The target was an acyltransferase from Micrococcales, possibly a single domain of the full protein. Its binding site lay near the N-terminus, on short strands and the loops adjoining them, and the design facing it was a 91-residue minibinder. Every complex described here was modelled, so the structures and binding outcomes are predictions, not measurements.

Target sequence: MHVLAGLQLSGHADVVLGEGVFVNVDCFIDAQADVTIGDHVSLGDHVRLISSTHRDGSSRKRAGALTGRPVSIGSGTWIGSGTTVLPGVNVGAGCVIAAGSMVTEDCEPDSLYAGVPARLKRRLT

Starting binder: MKLFIRKLLRFIKEARKELRKAGVKSGKRTFTYILDDSDPSKTVEDEVDYKESGAMISTFTFKEGDDSFTLRIEVDEDDNQISAQLSKNPN

Predicted starting complex, target first:
Amino acid sequence: MHVLAGLQLSGHADVVLGEGVFVNVDCFIDAQADVTIGDHVSLGDHVRLISSTHRDGSSRKRAGALTGRPVSIGSGTWIGSGTTVLPGVNVGAGCVIAAGSMVTEDCEPDSLYAGVPARLKRRLT
Amino acid sequence: MKLFIRKLLRFIKEARKELRKAGVKSGKRTFTYILDDSDPSKTVEDEVDYKESGAMISTFTFKEGDDSFTLRIEVDEDDNQISAQLSKNPN
Repeated sequence: MHVLAGLQLSGHADVVLGEGVFVNVDCFIDAQADVTIGDHVSLGDHVRLISSTHRDGSSRKRAGALTGRPVSIGSGTWIGSGTTVLPGVNVGAGCVIAAGSMVTEDCEPDSLYAGVPARLKRRLT
Repeated sequence: MKLFIRKLLRFIKEARKELRKAGVKSGKRTFTYILDDSDPSKTVEDEVDYKESGAMISTFTFKEGDDSFTLRIEVDEDDNQISAQLSKNPN
């Protein structure tokens, strides 16, 4: 396992880092709910895994009650530099998430996703 | 490696209680905890830097095979988490 400089954590839930995980510089893991990173996952620099959000509030204060939705990254997945993974997202095993992506929904295994919001681009073999 | 953050935050609260009972106003103290009651060989060392303001910096050291890691957690005087940073220690 390799963890480069600047990995910041927040929240009080559990964080699991699998065997052979690589974390590049200045990543952030927000564990308002559990965050699970499978074996042999590679995180590019400045990756954000976010499990916290707020319920919808009124125009007087849009950020309502704090809540958490767990995040999981399947084994062997490579998450490109500067990607953000949103609360409740499960990224399947063996994925490639292109740099700068905003992952708003679950990713199917063995697939390339890219963009803001991230969309399936092709299957991988 | 599993980071039991809720349990570590409880250890920080227990360390504060112990330091206050001992009349400690500031300074560094070391505590050793069992992470998993079913496996007493799984321990964590916490170096607490207790500030006169009531803030505390806990530096937890973990072993994972031949590697060593540090989780640095800073809390305010009410045990609210200000920051947490995980680092791999040099071999």

At the outset, the binder's first strand paired with target Val15 and Leu17, and its sixth strand with target Leu7 and Leu9. Its first helix rested against target His12. All mutations were made in the binder, each trial starting from the best design so far, called the working design.

## Trial 1: Q81H

Q81H was predicted to impair binding. Histidine kept this loop position's hydrogen bond to the backbone of target Gly11 and added packing against Ser10. Binder Ile5 gained contacts with target Ala13 and Asp14, but binder Arg6 lost a hydrogen bond to His12. That loss may have outweighed the gains, and glutamine stayed.

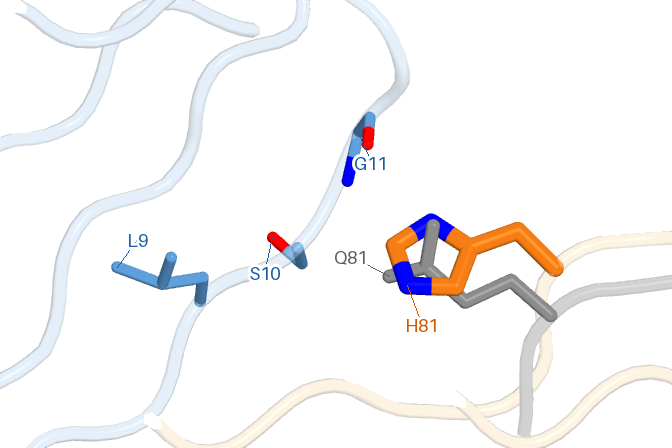
Q81H near target Leu9, Ser10 and Gly11, with the old side chain gray, the new one orange and target residues blue. In every panel, a dashed line is a polar contact in that particular model; a bond that most other predictions lack is treated as absent in the text.

## Trial 2: L86N

The L86N variant was expected to be a much weaker binder. Leucine, in the sixth strand, had paired with and packed against target Leu7. Asparagine instead met target Met1, His2 and Val3 in a shifted pose, and binder Leu3 replaced binder Met1 as the partner of Leu17. A polar amide probably could not hold this hydrophobic spot.

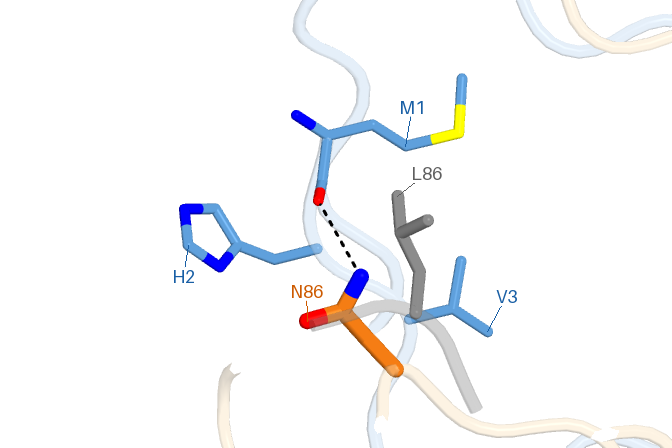
L86N near target Met1, His2 and Val3, with the old binder laid onto the new pose.

## Trial 3: L71Q

L71Q scored far below the working design. Both side chains at this fifth-strand position only grazed target Leu9, although binder Arg6 again lost a hydrogen bond to His12. The contacts explained little of so large a drop. Perhaps leucine supported the binder's own core.

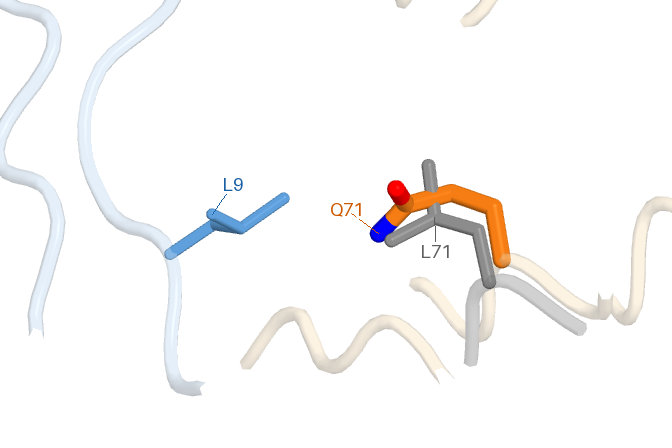
L71Q beside target Leu9.

## Trial 4: F69M

F69M was expected to hurt binding. Phenylalanine, also in the fifth strand, had packed against target Met1, whereas methionine lay against Val3. A broad, rigid ring may have suited the target's N-terminal residue better than a flexible chain did.

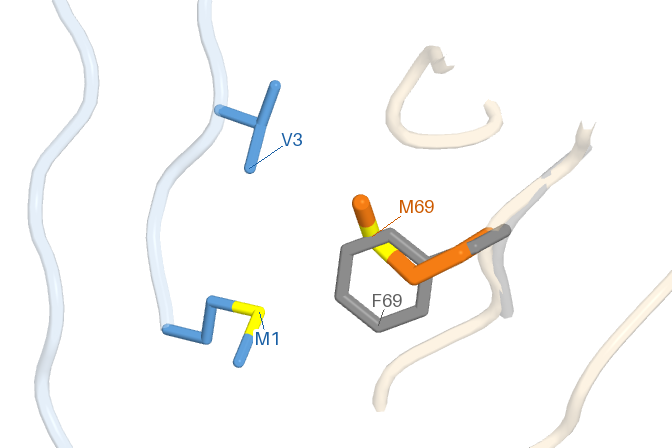
F69M with target Met1 and Val3.

## Trial 5: M1T and Q81N

Together, M1T and Q81N were predicted to diminish binding sharply. Threonine gave up methionine's packing on target Met1 and its backbone pairing with Leu17. Asparagine, shorter than glutamine, lost the bond to Gly11. Binder Lys2 also lost its salt bridge to Asp14, and Arg6 a bond to His12. New hydrogen bonds elsewhere apparently did not compensate, and neither mutation could be blamed alone.

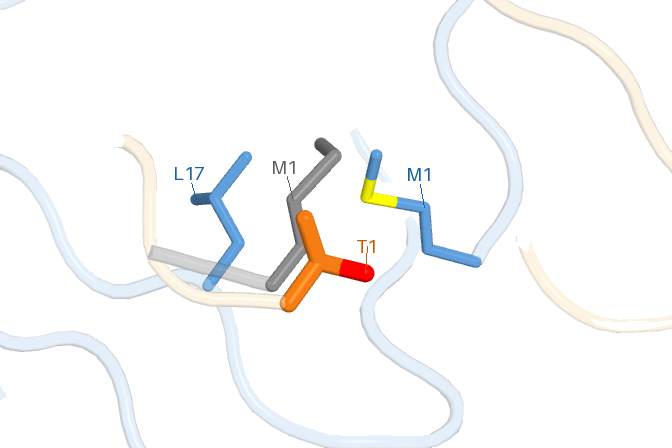
M1T with target Met1 and Leu17.

## Trial 6: L86V

L86V scored below the working design. Valine preserved the pairing and packing with target Leu7 and also touched Leu9, while binder Phe69 reached Val3. However, binder Lys88 lost its hydrogen bond to the backbone of target Met1. The smaller penalty than with asparagine suggested that hydrophobicity mattered here, with leucine's shape fitting better.

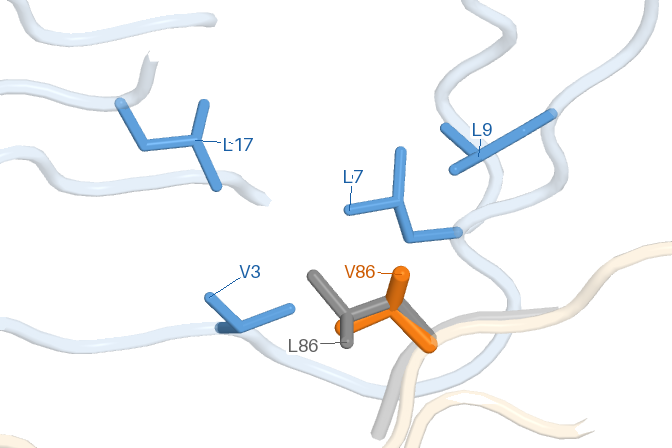
L86V among target Val3, Leu7, Leu9 and Leu17.

## Trial 7: L3V

L3V was predicted to leave binding about the same. Valine maintained the first strand's backbone pairing with target Val15 but no longer packed against it. That packing seemed dispensable, at least with a hydrophobic residue well suited to strands in place. With nothing gained, leucine remained.

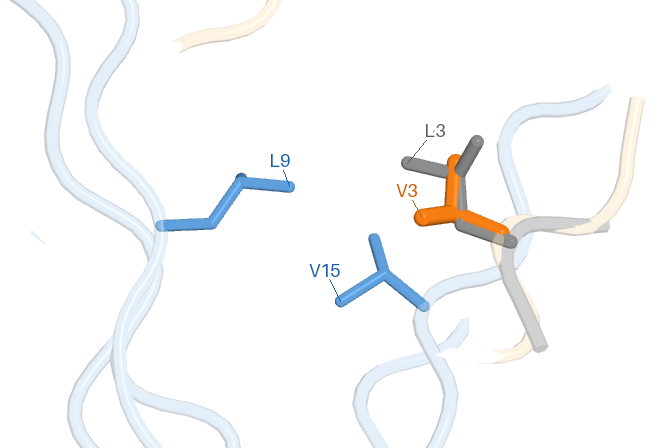
L3V near target Leu9 and Val15.

## Trial 8: L3D and A84L

The variant with L3D and A84L was expected to be a far weaker binder. No reliable pose emerged, so its contacts could not be read. Previously, binder Leu3 and Ala84 had paired with and packed against target Val15 and Leu9, respectively. A charge in hydrophobic surroundings, crowding by the larger leucine, or both could have been responsible.

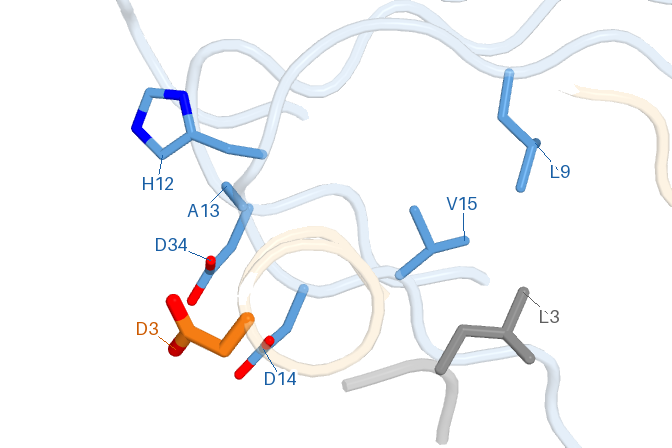
L3D near target Leu9, His12, Asp14 and Val15, with the variant laid onto the earlier design's pose.

## Trial 9: F4P and Q85Y

F4P with Q85Y was predicted to improve binding, and this variant became the working design. In the sixth strand, tyrosine retained glutamine's hydrogen bond and packing with target Gln8 and extended onto Gly6. Proline, like phenylalanine before it, hardly met Asp14. The ring may have covered more target surface, or proline may have stiffened the approach to the helix, but the two effects were not separated.

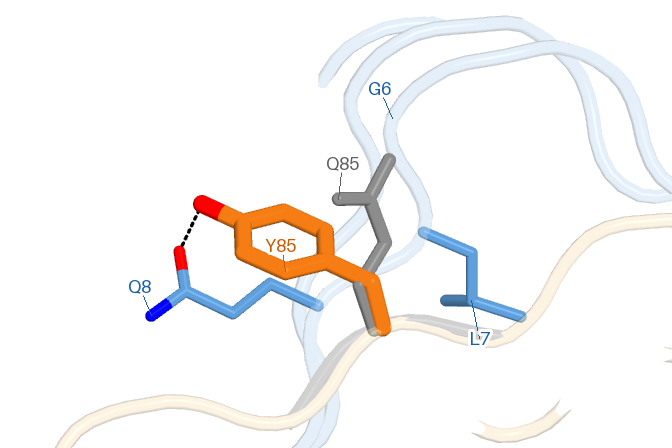
Q85Y alongside target Gly6, Leu7 and Gln8.

## Trial 10: K2I and A84T

K2I and A84T together scored about level with the working design and were not kept. Isoleucine still packed against target Val16 but surrendered lysine's packing and salt bridge with Asp14. Threonine reproduced alanine's contacts with Leu9. The salt bridge therefore looked replaceable, unless threonine was masking its loss.

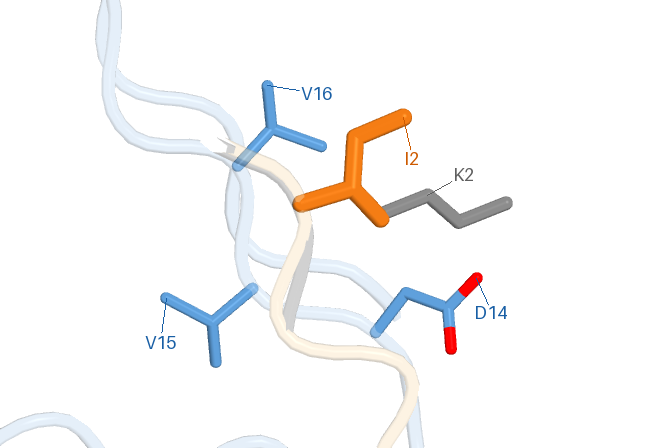
K2I facing target Asp14, Val15 and Val16.

## Trial 11: K2E

K2E was expected to hurt binding severely. Glutamate put a negative charge close to target Asp14, in place of lysine's salt bridge and its packing on Asp14 and Val16. Binder Ile5 gained a backbone bond to Asp14, while Lys88 lost its bond to target Met1. Since neutral isoleucine had been tolerated, repulsion was a likelier cause than the missing bridge.

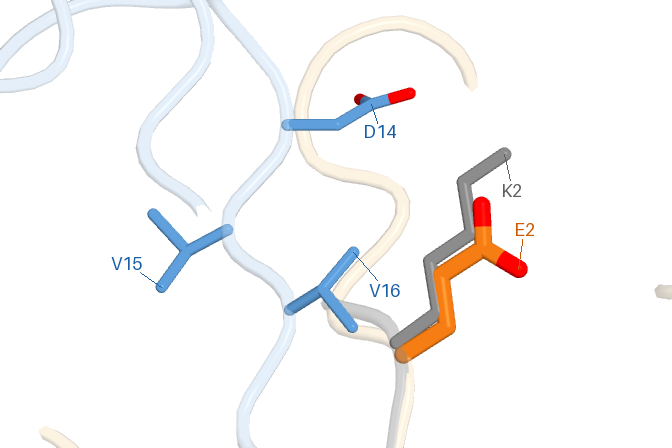
K2E facing target Asp14, Val15 and Val16.

## Trial 12: I5L

I5L was predicted to boost binding and was carried forward alongside F4P and Q85Y. Both residues packed against target His12, so the contacts did not explain the gain. Leucine generally favors helices more than isoleucine does, and it may have steadied the first helix or fitted the target's loop more closely.

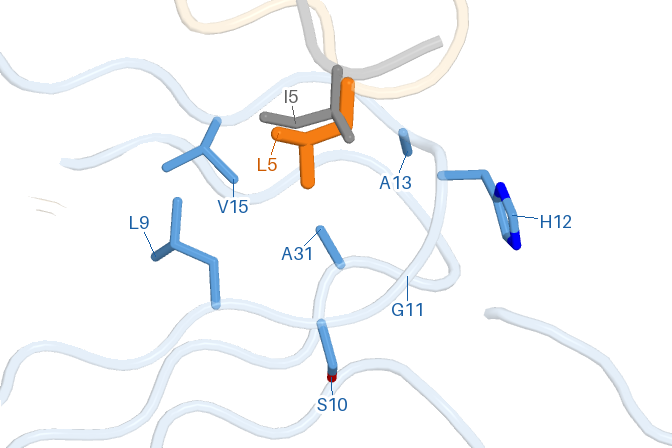
I5L by the target's Leu9 to Ala13 stretch, Val15 and Ala31.

## Trial 13: L3M and L5A

Combining L3M and L5A gave a design that scored far below the working one. Methionine kept the backbone pairing with target Val15 but lost the packing. Alanine still touched His12, yet binder Gln81 lost its bond to Gly11. Valine had shed the same Val15 packing harmlessly, which cast suspicion on the smaller residue at position 5 without isolating it.

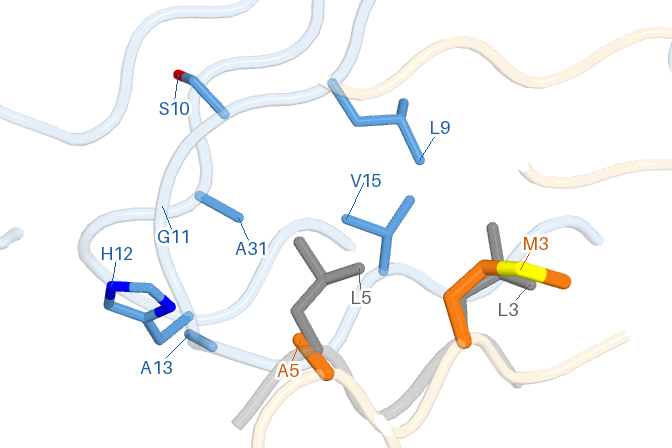
L5A and L3M near target Leu9, Gly11, His12 and Val15.

## Trial 14: R6V and K88N

R6V with K88N was predicted to impair binding. In the helix, valine kept the backbone bond to target His12 but lacked arginine's packing. At the end of the sixth strand, asparagine bonded to the backbone of target Val3 instead of Met1. Both replacements were shorter, and lost reach at either position might have accounted for the decline.

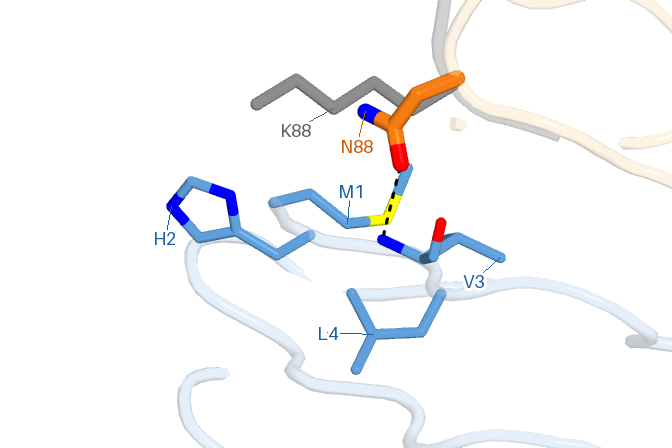
K88N beside target Met1, His2, Val3 and Leu4.

## Trial 15: F69L and L86M

The F69L and L86M variant was expected to be a much weaker binder. Leucine at position 69 packed against target Val3 instead of Met1, as methionine had earlier. Methionine at 86 held the Leu7 contacts and added Leu17, and binder Leu71 now packed on Leu9. Extra contacts brought no net benefit. Losing the ring plausibly contributed, though its share was unknown.

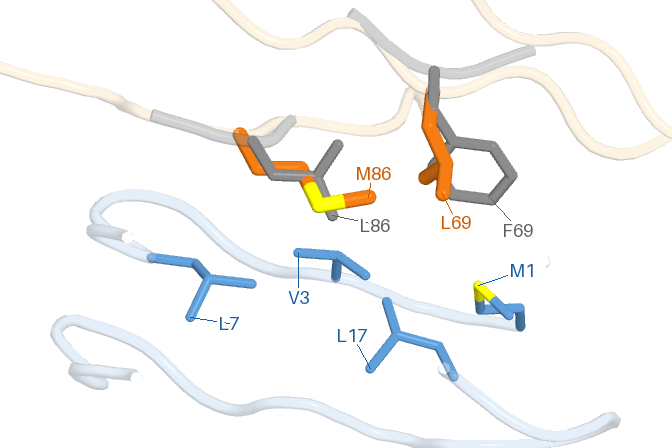
L86M and F69L among target Met1, Val3, Leu7 and Leu17.

## Trial 16: M1I

M1I was expected neither to help nor to hurt appreciably. Isoleucine preserved the packing on target Met1 and the backbone pairing with Leu17, and it packed against Leu17 as well. Another sizeable hydrophobic residue could apparently do the same job, and methionine was retained.

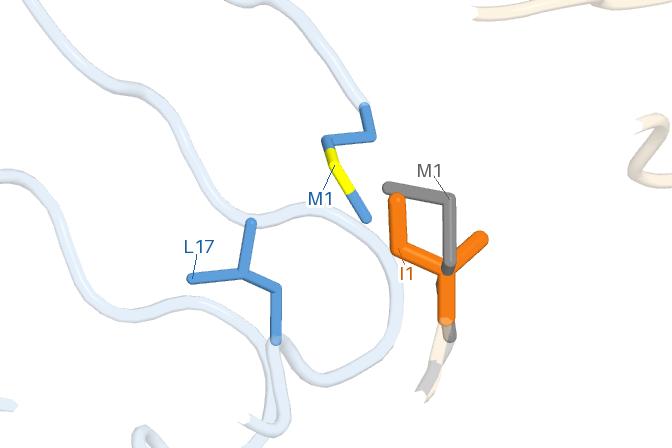
M1I with target Met1 and Leu17.

## Trial 17: M1F and L5A

M1F with L5A was predicted to diminish binding greatly. Phenylalanine matched methionine's contacts with target Met1 and Leu17, and alanine still met His12, but binder Gln81 again lost its bond to Gly11. Both variants containing L5A shared that loss and a steep decline. This suggested that leucine's bulk supported the region, although L5A was never tried alone.

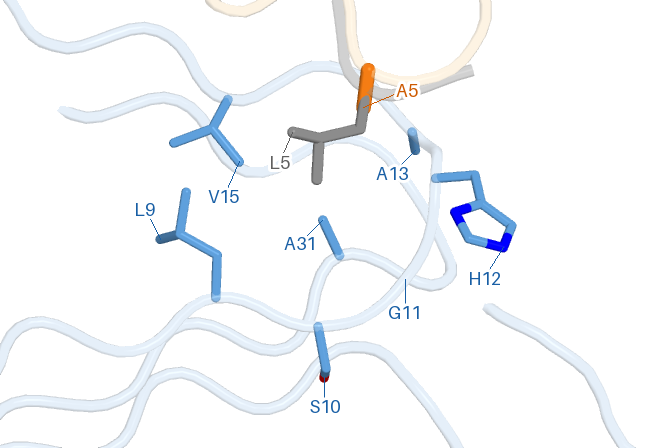
L5A near target Leu9, Gly11, His12 and Val15.

## Trial 18: L3A and L71F

L3A with L71F scored far below the working design, and the model found no dependable arrangement for the complex. Binder Leu3 had engaged target Val15, while Leu71 had only brushed Leu9. Shrinking one and enlarging the other may have disturbed the binder's packing, but without a pose the cause remained open.

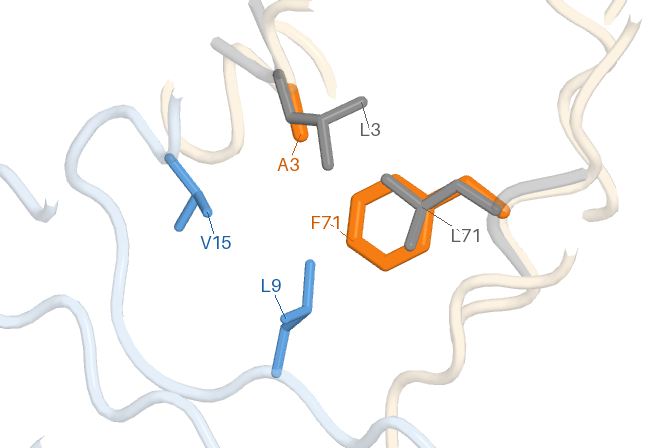
L3A and L71F with target Leu9 and Val15.

## The design and its site

The best design overall came from trial 12 and carried F4P, I5L and Q85Y. It was predicted to bind more strongly than the starting design, with a confidently modelled interface.

Final binder: MKLPLRKLLRFIKEARKELRKAGVKSGKRTFTYILDDSDPSKTVEDEVDYKESGAMISTFTFKEGDDSFTLRIEVDEDDNQISAYLSKNPN

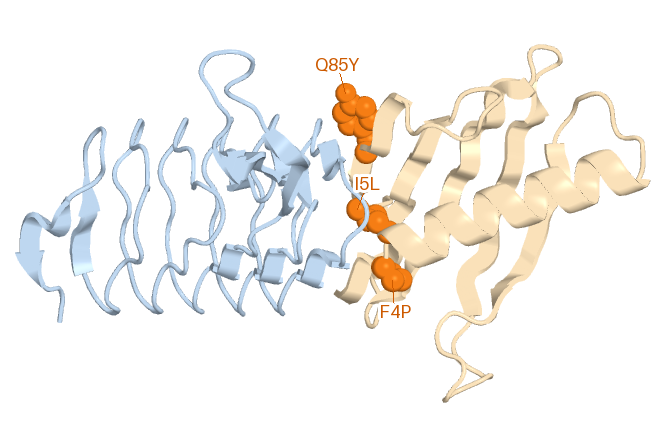
The whole final complex, with the target pale blue, the binder pale orange and side chains that differ from the start as orange spheres.

The predictions favored two strands pairing with the target's backbone: binder positions 1 and 3 with Leu17 and Val15, and 84 and 86 with Leu9 and Leu7. Hydrophobic side chains suited them, with methionine or isoleucine at 1, leucine or valine at 3, and leucine at 86. Position 84 accommodated alanine or, in one paired change, threonine. Behind these, phenylalanine at 69 covered target Met1, and leucine was preferred at 71 despite little direct contact.

Around the target's Gly11 and His12 loop, the predictions favored leucine at 5 and glutamine at 81. Arg6 and Lys88 were best left in place, on the evidence of their joint replacement. Tyrosine at 85, over target Gly6 and Gln8, was favored together with proline at 4, and lysine at 2 complemented target Asp14.

The clearest things to avoid were a negative charge at binder position 2 and polar amides at 71 or 86. Alanine at 5, and alanine or aspartate at 3, also looked risky, though they appeared only alongside other mutations.